# Mutating a minibinder against a Paenibacillus DUF2524 protein

The starting design is a 64-residue minibinder that rests its second and third helices, and the loop between them, against helices of its target, a DUF2524 family protein from Paenibacillus.

Target: MKNHLQEIASELDNTANFIEAAVETLSDIEIEFGHLREGMDTAVFRGEQQFYYREHHRQVRLLSHLMRHVLDELRGSSEKASELTQTLFKTVREESEATSA

Starting design: EEEEEEEEALLAAILEAIERGESSRTIVKLAIEFMRFRPKRPEGSPSFDEGLDEIIDALEESRR

Backbone model:
Amino acid sequence: MKNHLQEIASELDNTANFIEAAVETLSDIEIEFGHLREGMDTAVFRGEQQFYYREHHRQVRLLSHLMRHVLDELRGSSEKASELTQTLFKTVREESEATSA
Amino acid sequence: EEEEEEEEALLAAILEAIERGESSRTIVKLAIEFMRFRPKRPEGSPSFDEGLDEIIDALEESRR
């Protein structure tokens, strides 16, 4: 019983750490989108957007796919956390019933 | 040129990381580093363009 609760706690800790890392990774992508936007703003200001459109479009494609990849991982981690939470409630309920009987 | 060798090595590392299913943190950091090889002129770079397309294709394949 104690080892089962400790296992759940360890998995939740691992999941929480993974989510934190995913959020930091999304922040890195957001920073790069900021750099891209600044480059696009500069090109428009100078009337040069036609010369850089393909380059900027490829960067949008790459950053968009990177974001999707991180979001897929984050959704999976969220599902894992929900599953672990349900397991935790079940384990605690079973322990309470065992001591009552 | 040494810079071209670095670009190719980094691309290979990114594709291997995706294939092995390494964390998104690793893949994203490497991909962001790869973007520093982007061409500064409108002529572009065929090797960079091809590299980006390879990364994008690999990411799409990994979602299946």

Binder V28, A31, M35 and I55 meet a hydrophobic patch formed by target I29, L62, L63 and L66. Around it, binder R38, D49, D53 and R63 form salt bridges with target E55, R58, R61 and D72, respectively.

All structures and binding changes here are computational predictions, unconfirmed by measurement. Each design mutates the best binder so far, called the reference, and is compared with it.

## Design 1: I to Y at position 27, A to L at 31, S to T at 62

Binder I27 lies against target H69, which S62 only grazes, and A31 meets target L66. What do these mutations mean for target engagement?

Result: Engagement is predicted to be much weaker, and the starting design remains the reference. No reliable pose emerges. Larger side chains at 27 and 31 may crowd the interface, but no single mutation can be blamed.

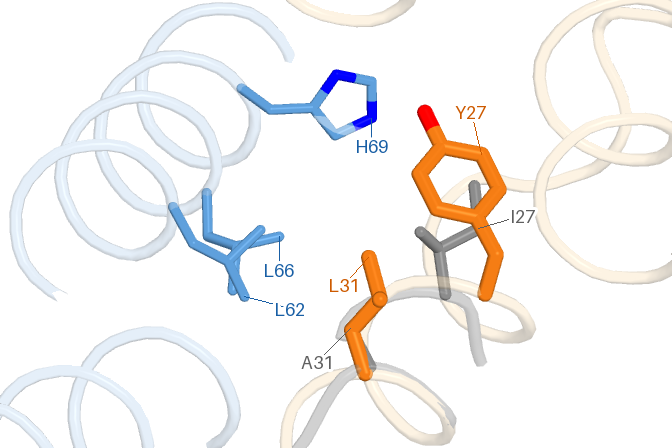
Positions 31 (A to L) and 27 (I to Y) near target L62, L66 and H69, with old side chains gray, new ones orange and target residues blue. Dashes in these pictures mark polar contacts in a single prediction; some don't hold up in repeat predictions, and the text doesn't count them.

## Design 2: S to A at position 24, M to N at 35

Binder S24 touches target V70 and hydrogen-bonds to E73, while M35 lies against target Q59, L62 and L63. Is the interaction likely to be reinforced?

Result: Yes, it is likely reinforced, and this becomes the reference. A24 keeps the backbone hydrogen bond to E73 and adds contact with target H69. N35 trades hydrophobic contacts for a hydrogen bond to Q59, which binder R38 now also touches. Either mutation could supply the gain.

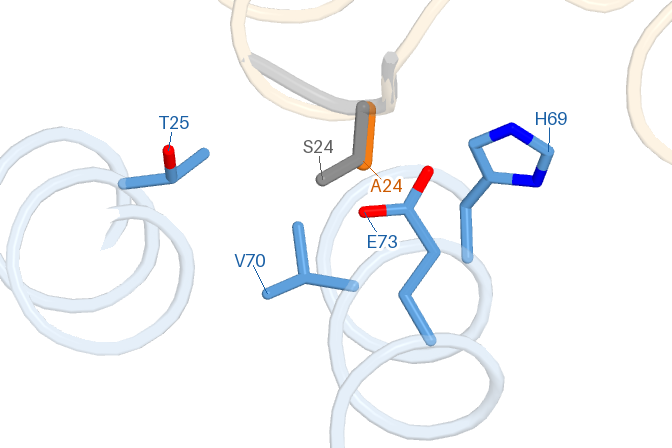
S to A at position 24, with target T25, H69, V70 and E73.

## Design 3: A to M at position 24

Binder A24 sits against target H69, V70 and E73. Should this be considered a gain-of-binding variant?

Result: No, it is predicted to lose a great deal of binding. M24 reaches target F18 and A22, but loses H69 and the backbone bond to E73. Binder N35's bond to Q59 also disappears. A long side chain here probably pushes the helix out of place.

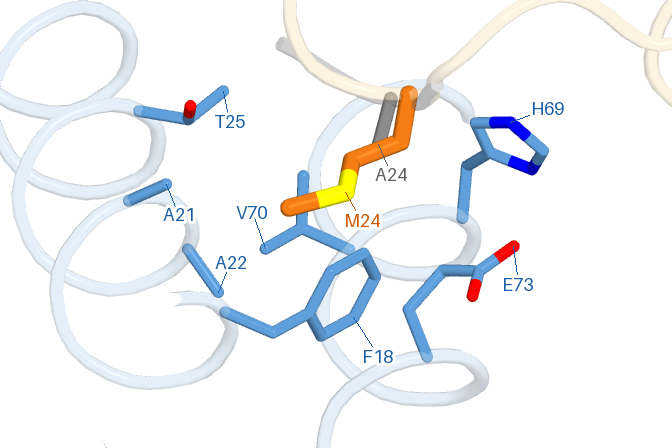
A to M at position 24, with target F18, A22, H69, V70 and E73.

## Design 4: N to T at position 35, P to L at 42, F to L at 48

Binder N35 hydrogen-bonds to target Q59, P42 rests on target Y52, and F48 brushes Q59. What's the verdict?

Result: Strongly unfavourable, with much weaker predicted binding. L42 and L48 find target F51 and R58, but T35 makes no bond to Q59, and binder R38 loses its packing against E55 and Q59. Threonine's shorter reach or a loop loosened without proline could be responsible.

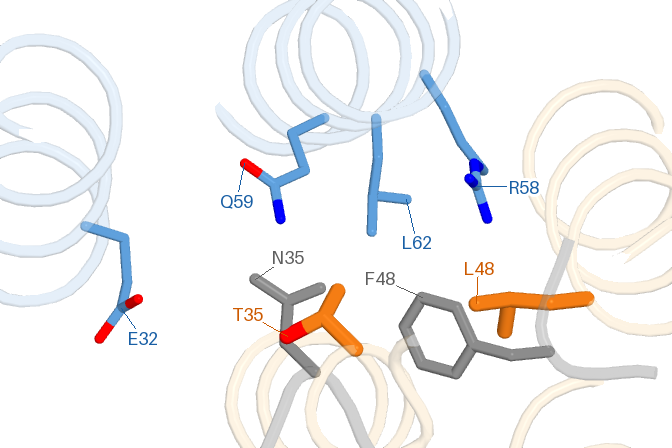
N to T at position 35 and F to L at 48, with target R58, Q59 and L62.

## Design 5: R to F at position 63

Binder R63 pairs with target D72 but also presses against the positively charged R68. Would you expect this mutation to destabilise the complex?

Result: No, stability likely stays about the same, and design 2 remains the reference. F63 lies against target R68 and H69. Relief from charge repulsion may offset the lost salt bridge.

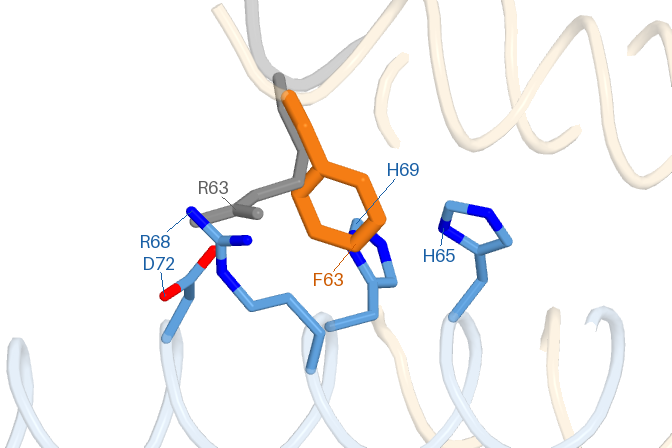
R to F at position 63, with target R68, H69 and D72.

## Design 6: R to Y at position 38, P to I at 42

Binder R38 touches target Q59 and forms a salt bridge with E55, while P42 meets target Y52. How is engagement affected?

Result: It is probably much weaker. Y38 scarcely reaches E55, I42 has no stable partner, and binder N35 loses its bond to Q59. Removing both the charge and the proline plausibly unmoors the loop.

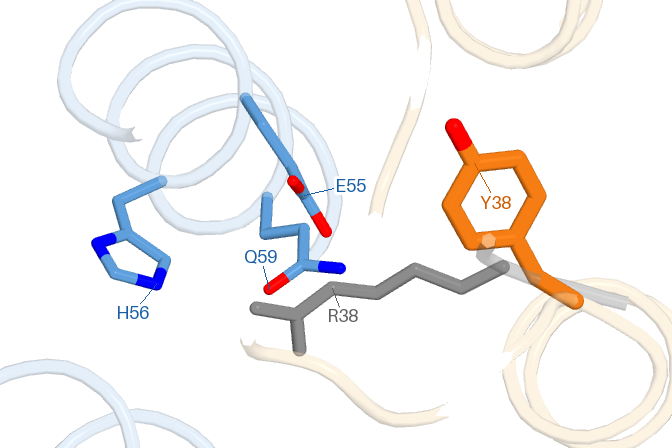
R to Y at position 38, with target E55, H56 and Q59.

## Design 7: R to H at position 25, D to Q at 49

Binder R25 and D49 form salt bridges with target E24 and R58. Are these mutations likely to reinforce the interaction?

Result: No, it is likely left about as it is, and the reference stands. H25 hydrogen-bonds to target T25, and Q49 to R58. Hydrogen bonds may substitute adequately for these charge pairs.

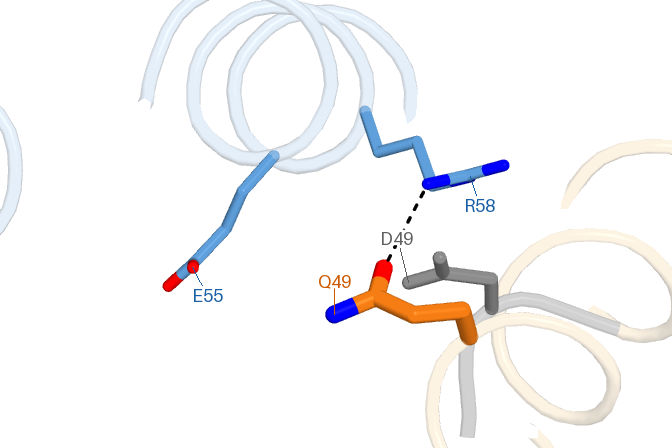
D to Q at position 49, with target E55 and R58.

## Design 8: P to V at position 42, L to I at 59, E to Q at 60

Binder P42 touches target Y52, L59 lies against target H65 and H69, and E60 hydrogen-bonds to H65. Does this variant gain binding?

Result: No, predicted binding falls sharply. V42 touches target F51 and Y52, I59 keeps only H69, and Q60 meets H65 without the hydrogen bond. These modest shifts hardly explain the drop, although the proline has again been replaced.

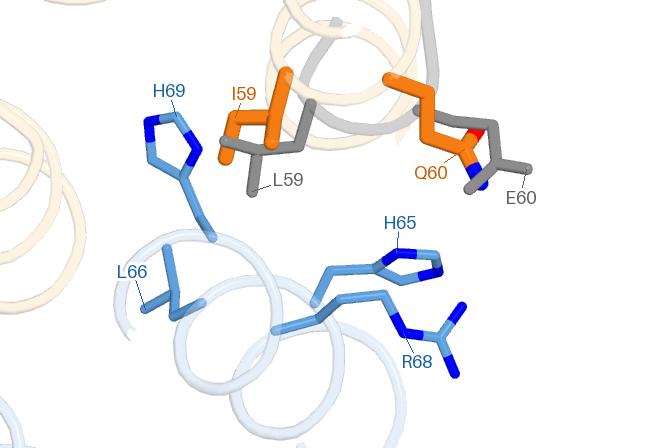
L to I at position 59 and E to Q at 60, with target H65, L66 and H69.

## Design 9: R to N at position 63

Binder R63 still sits between attraction to target D72 and repulsion from R68. What's the verdict on asparagine?

Result: Favourable, as predicted binding improves, and this becomes the reference. N63 hydrogen-bonds to target H69. Phenylalanine also removed the charge without a gain, so the benefit probably involves asparagine's smaller, polar side chain.

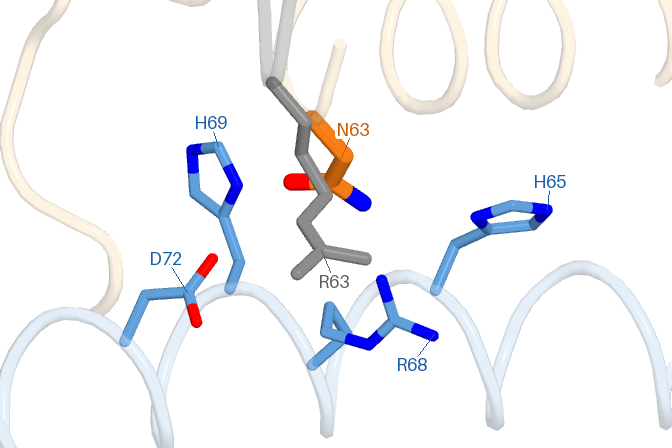
R to N at position 63, with target H65, R68, H69 and D72.

## Design 10: V to T at position 28, E to G at 43, E to A at 60

Binder V28 nestles among target T25, I29 and L66, and E43 has no lasting partner. Binder E60 bonds to target H65 and now R61. Would you expect destabilisation?

Result: No, the complex is likely stabilised, and this is the new reference. T28 keeps valine's neighbours, G43 stays clear of the target, and A60 only skims H65. Binder D57 takes over the salt bridge to R61, which may cover the loss of E60. The contacts do not reveal the source of the gain.

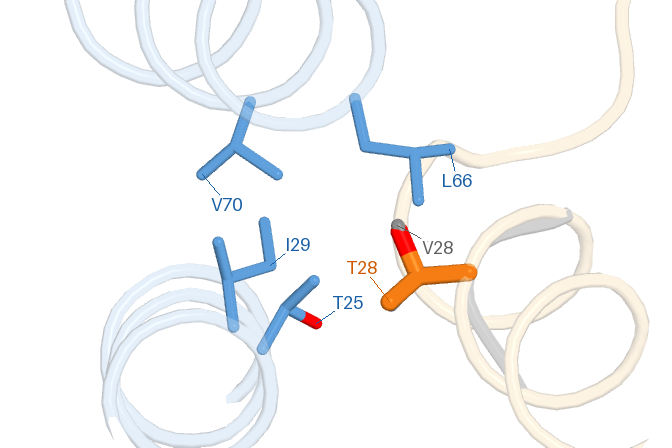
V to T at position 28, with target T25, I29 and L66.

## Design 11: R to G at position 38

Binder R38 lies along target E55 and pairs with its charge. What happens to engagement?

Result: It is probably weaker, so design 10 stays the reference. G38 makes no persistent contact. This lone mutation suggests that arginine helps anchor the loop, though glycine's flexibility may add to the cost.

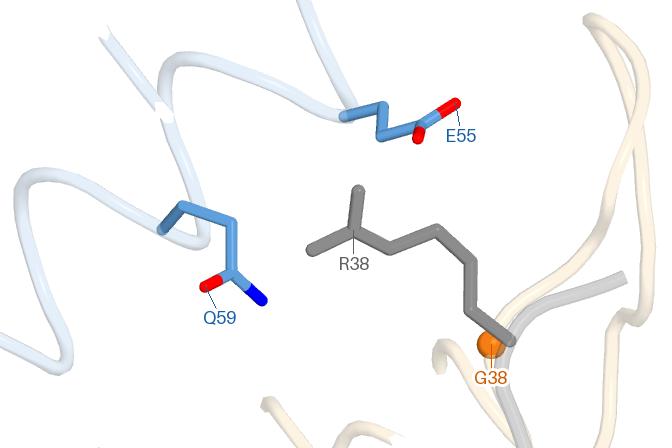
R to G at position 38, with target E55 and Q59.

## Design 12: A to T at position 60, N to W at 63

Binder A60 grazes target H65, and in this reference N63 rests against target R68. Is the interaction likely to be strengthened?

Result: No, it is likely undermined. T60 hydrogen-bonds to H65, and W63 lies against H65 and H69, bonding to the latter. However, the salt bridges from binder R25 to target E24 and binder D57 to target R61 vanish. The added bulk may shift the binder.

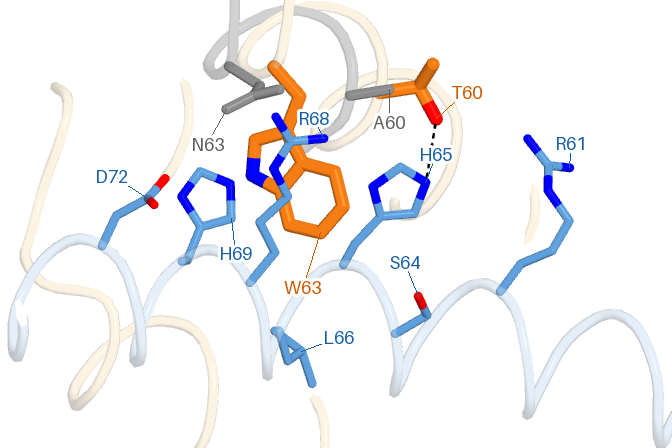
N to W at position 63 and A to T at 60, with target H65, R68 and H69.

## Design 13: D to E at position 49, L to V at 52

Binder D49 and L52 both contact target R58, D49 through a salt bridge. Is this a gain-of-binding variant?

Result: No, it is expected to lose binding. E49 keeps the bridge but approaches the like-charged target E55, V52 touches R58 and L62, and binder D57 loses target R61. Repulsion from the longer acid is one possible cause, and the smaller side chain at 52 is another.

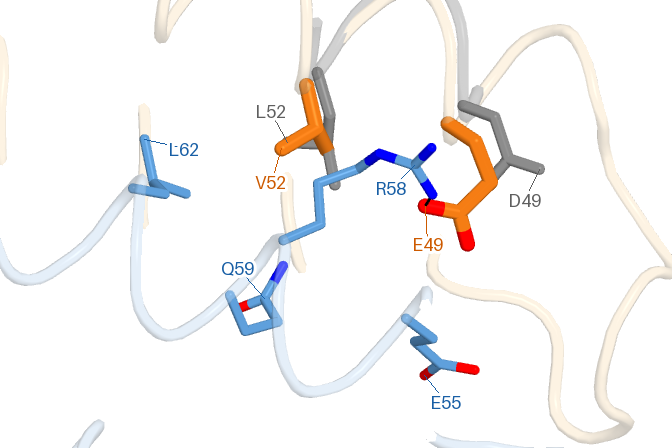
L to V at position 52 and D to E at 49, with target E55, R58 and L62.

## Design 14: I to F at position 56

Binder I56 fits against target R58, R61 and L62. What's the verdict?

Result: Unfavourable, with weaker predicted binding. F56 exchanges R58 for H65. Binder D49 gains a salt bridge to target R54, but binder R38 loses E55. The ring seems too bulky to fit without disturbing distant contacts.

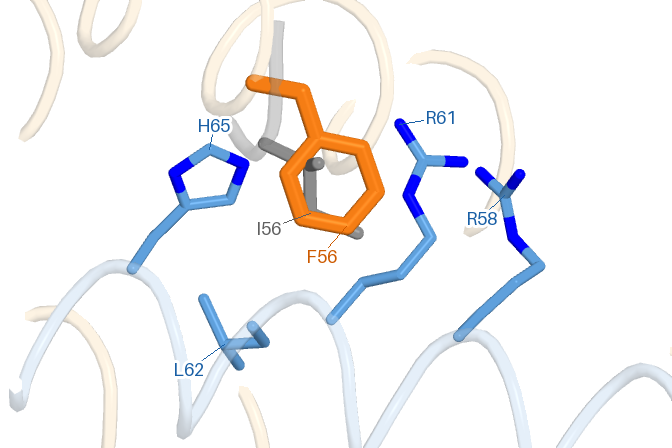
I to F at position 56, with target R58, R61, L62 and H65.

## Design 15: L to I at position 52, L to R at 59, A to L at 60

Binder L52 meets target R58, L59 sits on target H65 and L66, and A60 brushes H65. Would you expect the complex to be destabilised?

Result: Yes, it is likely destabilised severely, and no dependable pose is found. Placing a charge against hydrophobic L66 is a plausible cause, but the mutations cannot be separated.

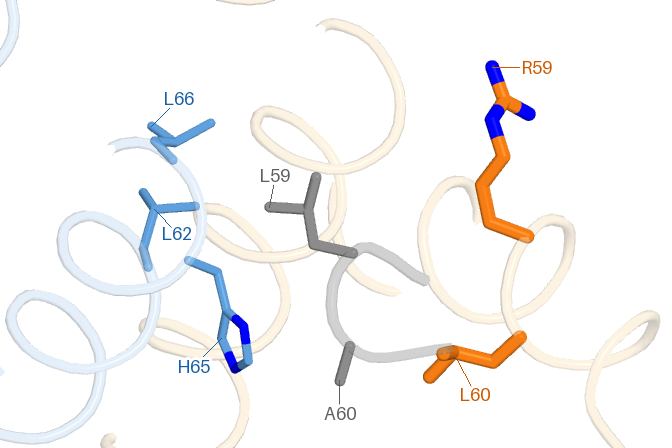
L to R at position 59 and A to L at 60, laid onto the earlier design's pose beside target L62, H65 and L66.

## Design 16: A to V at position 31, I to L at 56

Binder A31 touches target L66, and I56 touches target R58, R61 and L62. What is the consequence for engagement?

Result: Probably no real change, and the reference is kept. V31 adds L62, and L56 retains isoleucine's partners, while binder T28 slips off L66. Modest aliphatic swaps appear to be tolerated here.

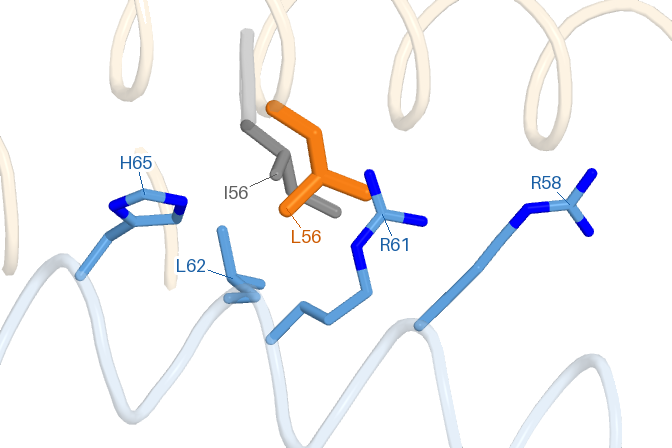
I to L at position 56, with target R58, R61 and L62.

## Design 17: L to D at position 52

Binder L52 lies against target R58. Is aspartate likely to reinforce the interaction?

Result: No, it is likely undermined badly. D52 does form a salt bridge with R58, but binder T28, R38 and D53 lose packing against target L66, E55 and R58, respectively. Stripping water from a charge near hydrophobic L62 probably costs more than the bridge repays.

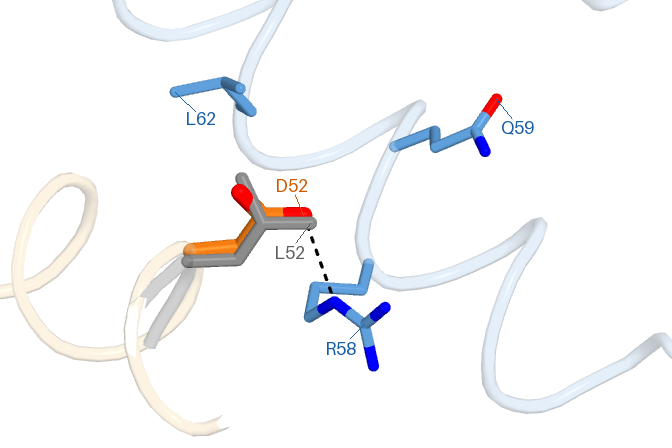
L to D at position 52, with target R58, Q59 and L62.

## What this target wants from a binder

Design 10 is the best overall, with a confidently modelled interface and much stronger predicted binding than the start. It carries A24, T28, N35, G43, A60 and N63.

Final design: EEEEEEEEALLAAILEAIERGESARTITKLAIEFNRFRPKRPGGSPSFDEGLDEIIDALAESNR

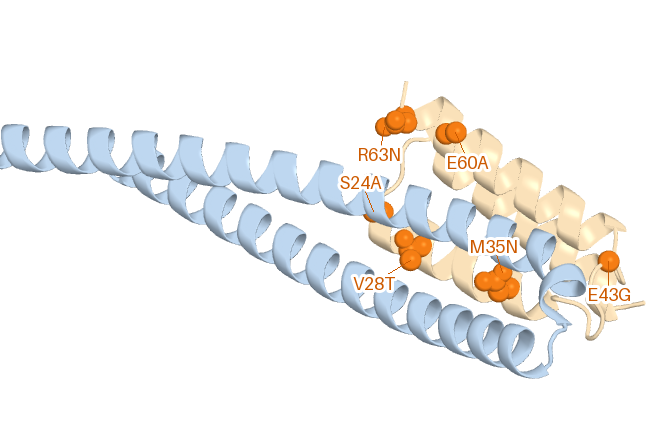
The whole final complex, with the target pale blue, the binder pale orange and side chains that differ from the start as orange spheres.

On the binder's second helix, the predictions favour a small residue at 24, whose backbone can bond to target E73, and compact side chains at 28 and 31 against target L66. N35 supplies a hydrogen bond to target Q59. In the loop, they favour R38 opposite target E55. P42 seems worth keeping, since every design replacing it fares far worse, though always alongside other mutations.

On the third helix, they favour aliphatic residues at 52, 56 and 59, facing target R58, L62 and L66. Binder D49, D53 and D57 complement target R58 and R61, and small, neutral asparagine suits position 63 beside target R68 and H69.

The predictions argue against bulk at 24 and 56, a negative charge at 52 and the loss of arginine at 38. A new salt bridge or hydrogen bond is not enough if the rest of the interface loosens to make room for it.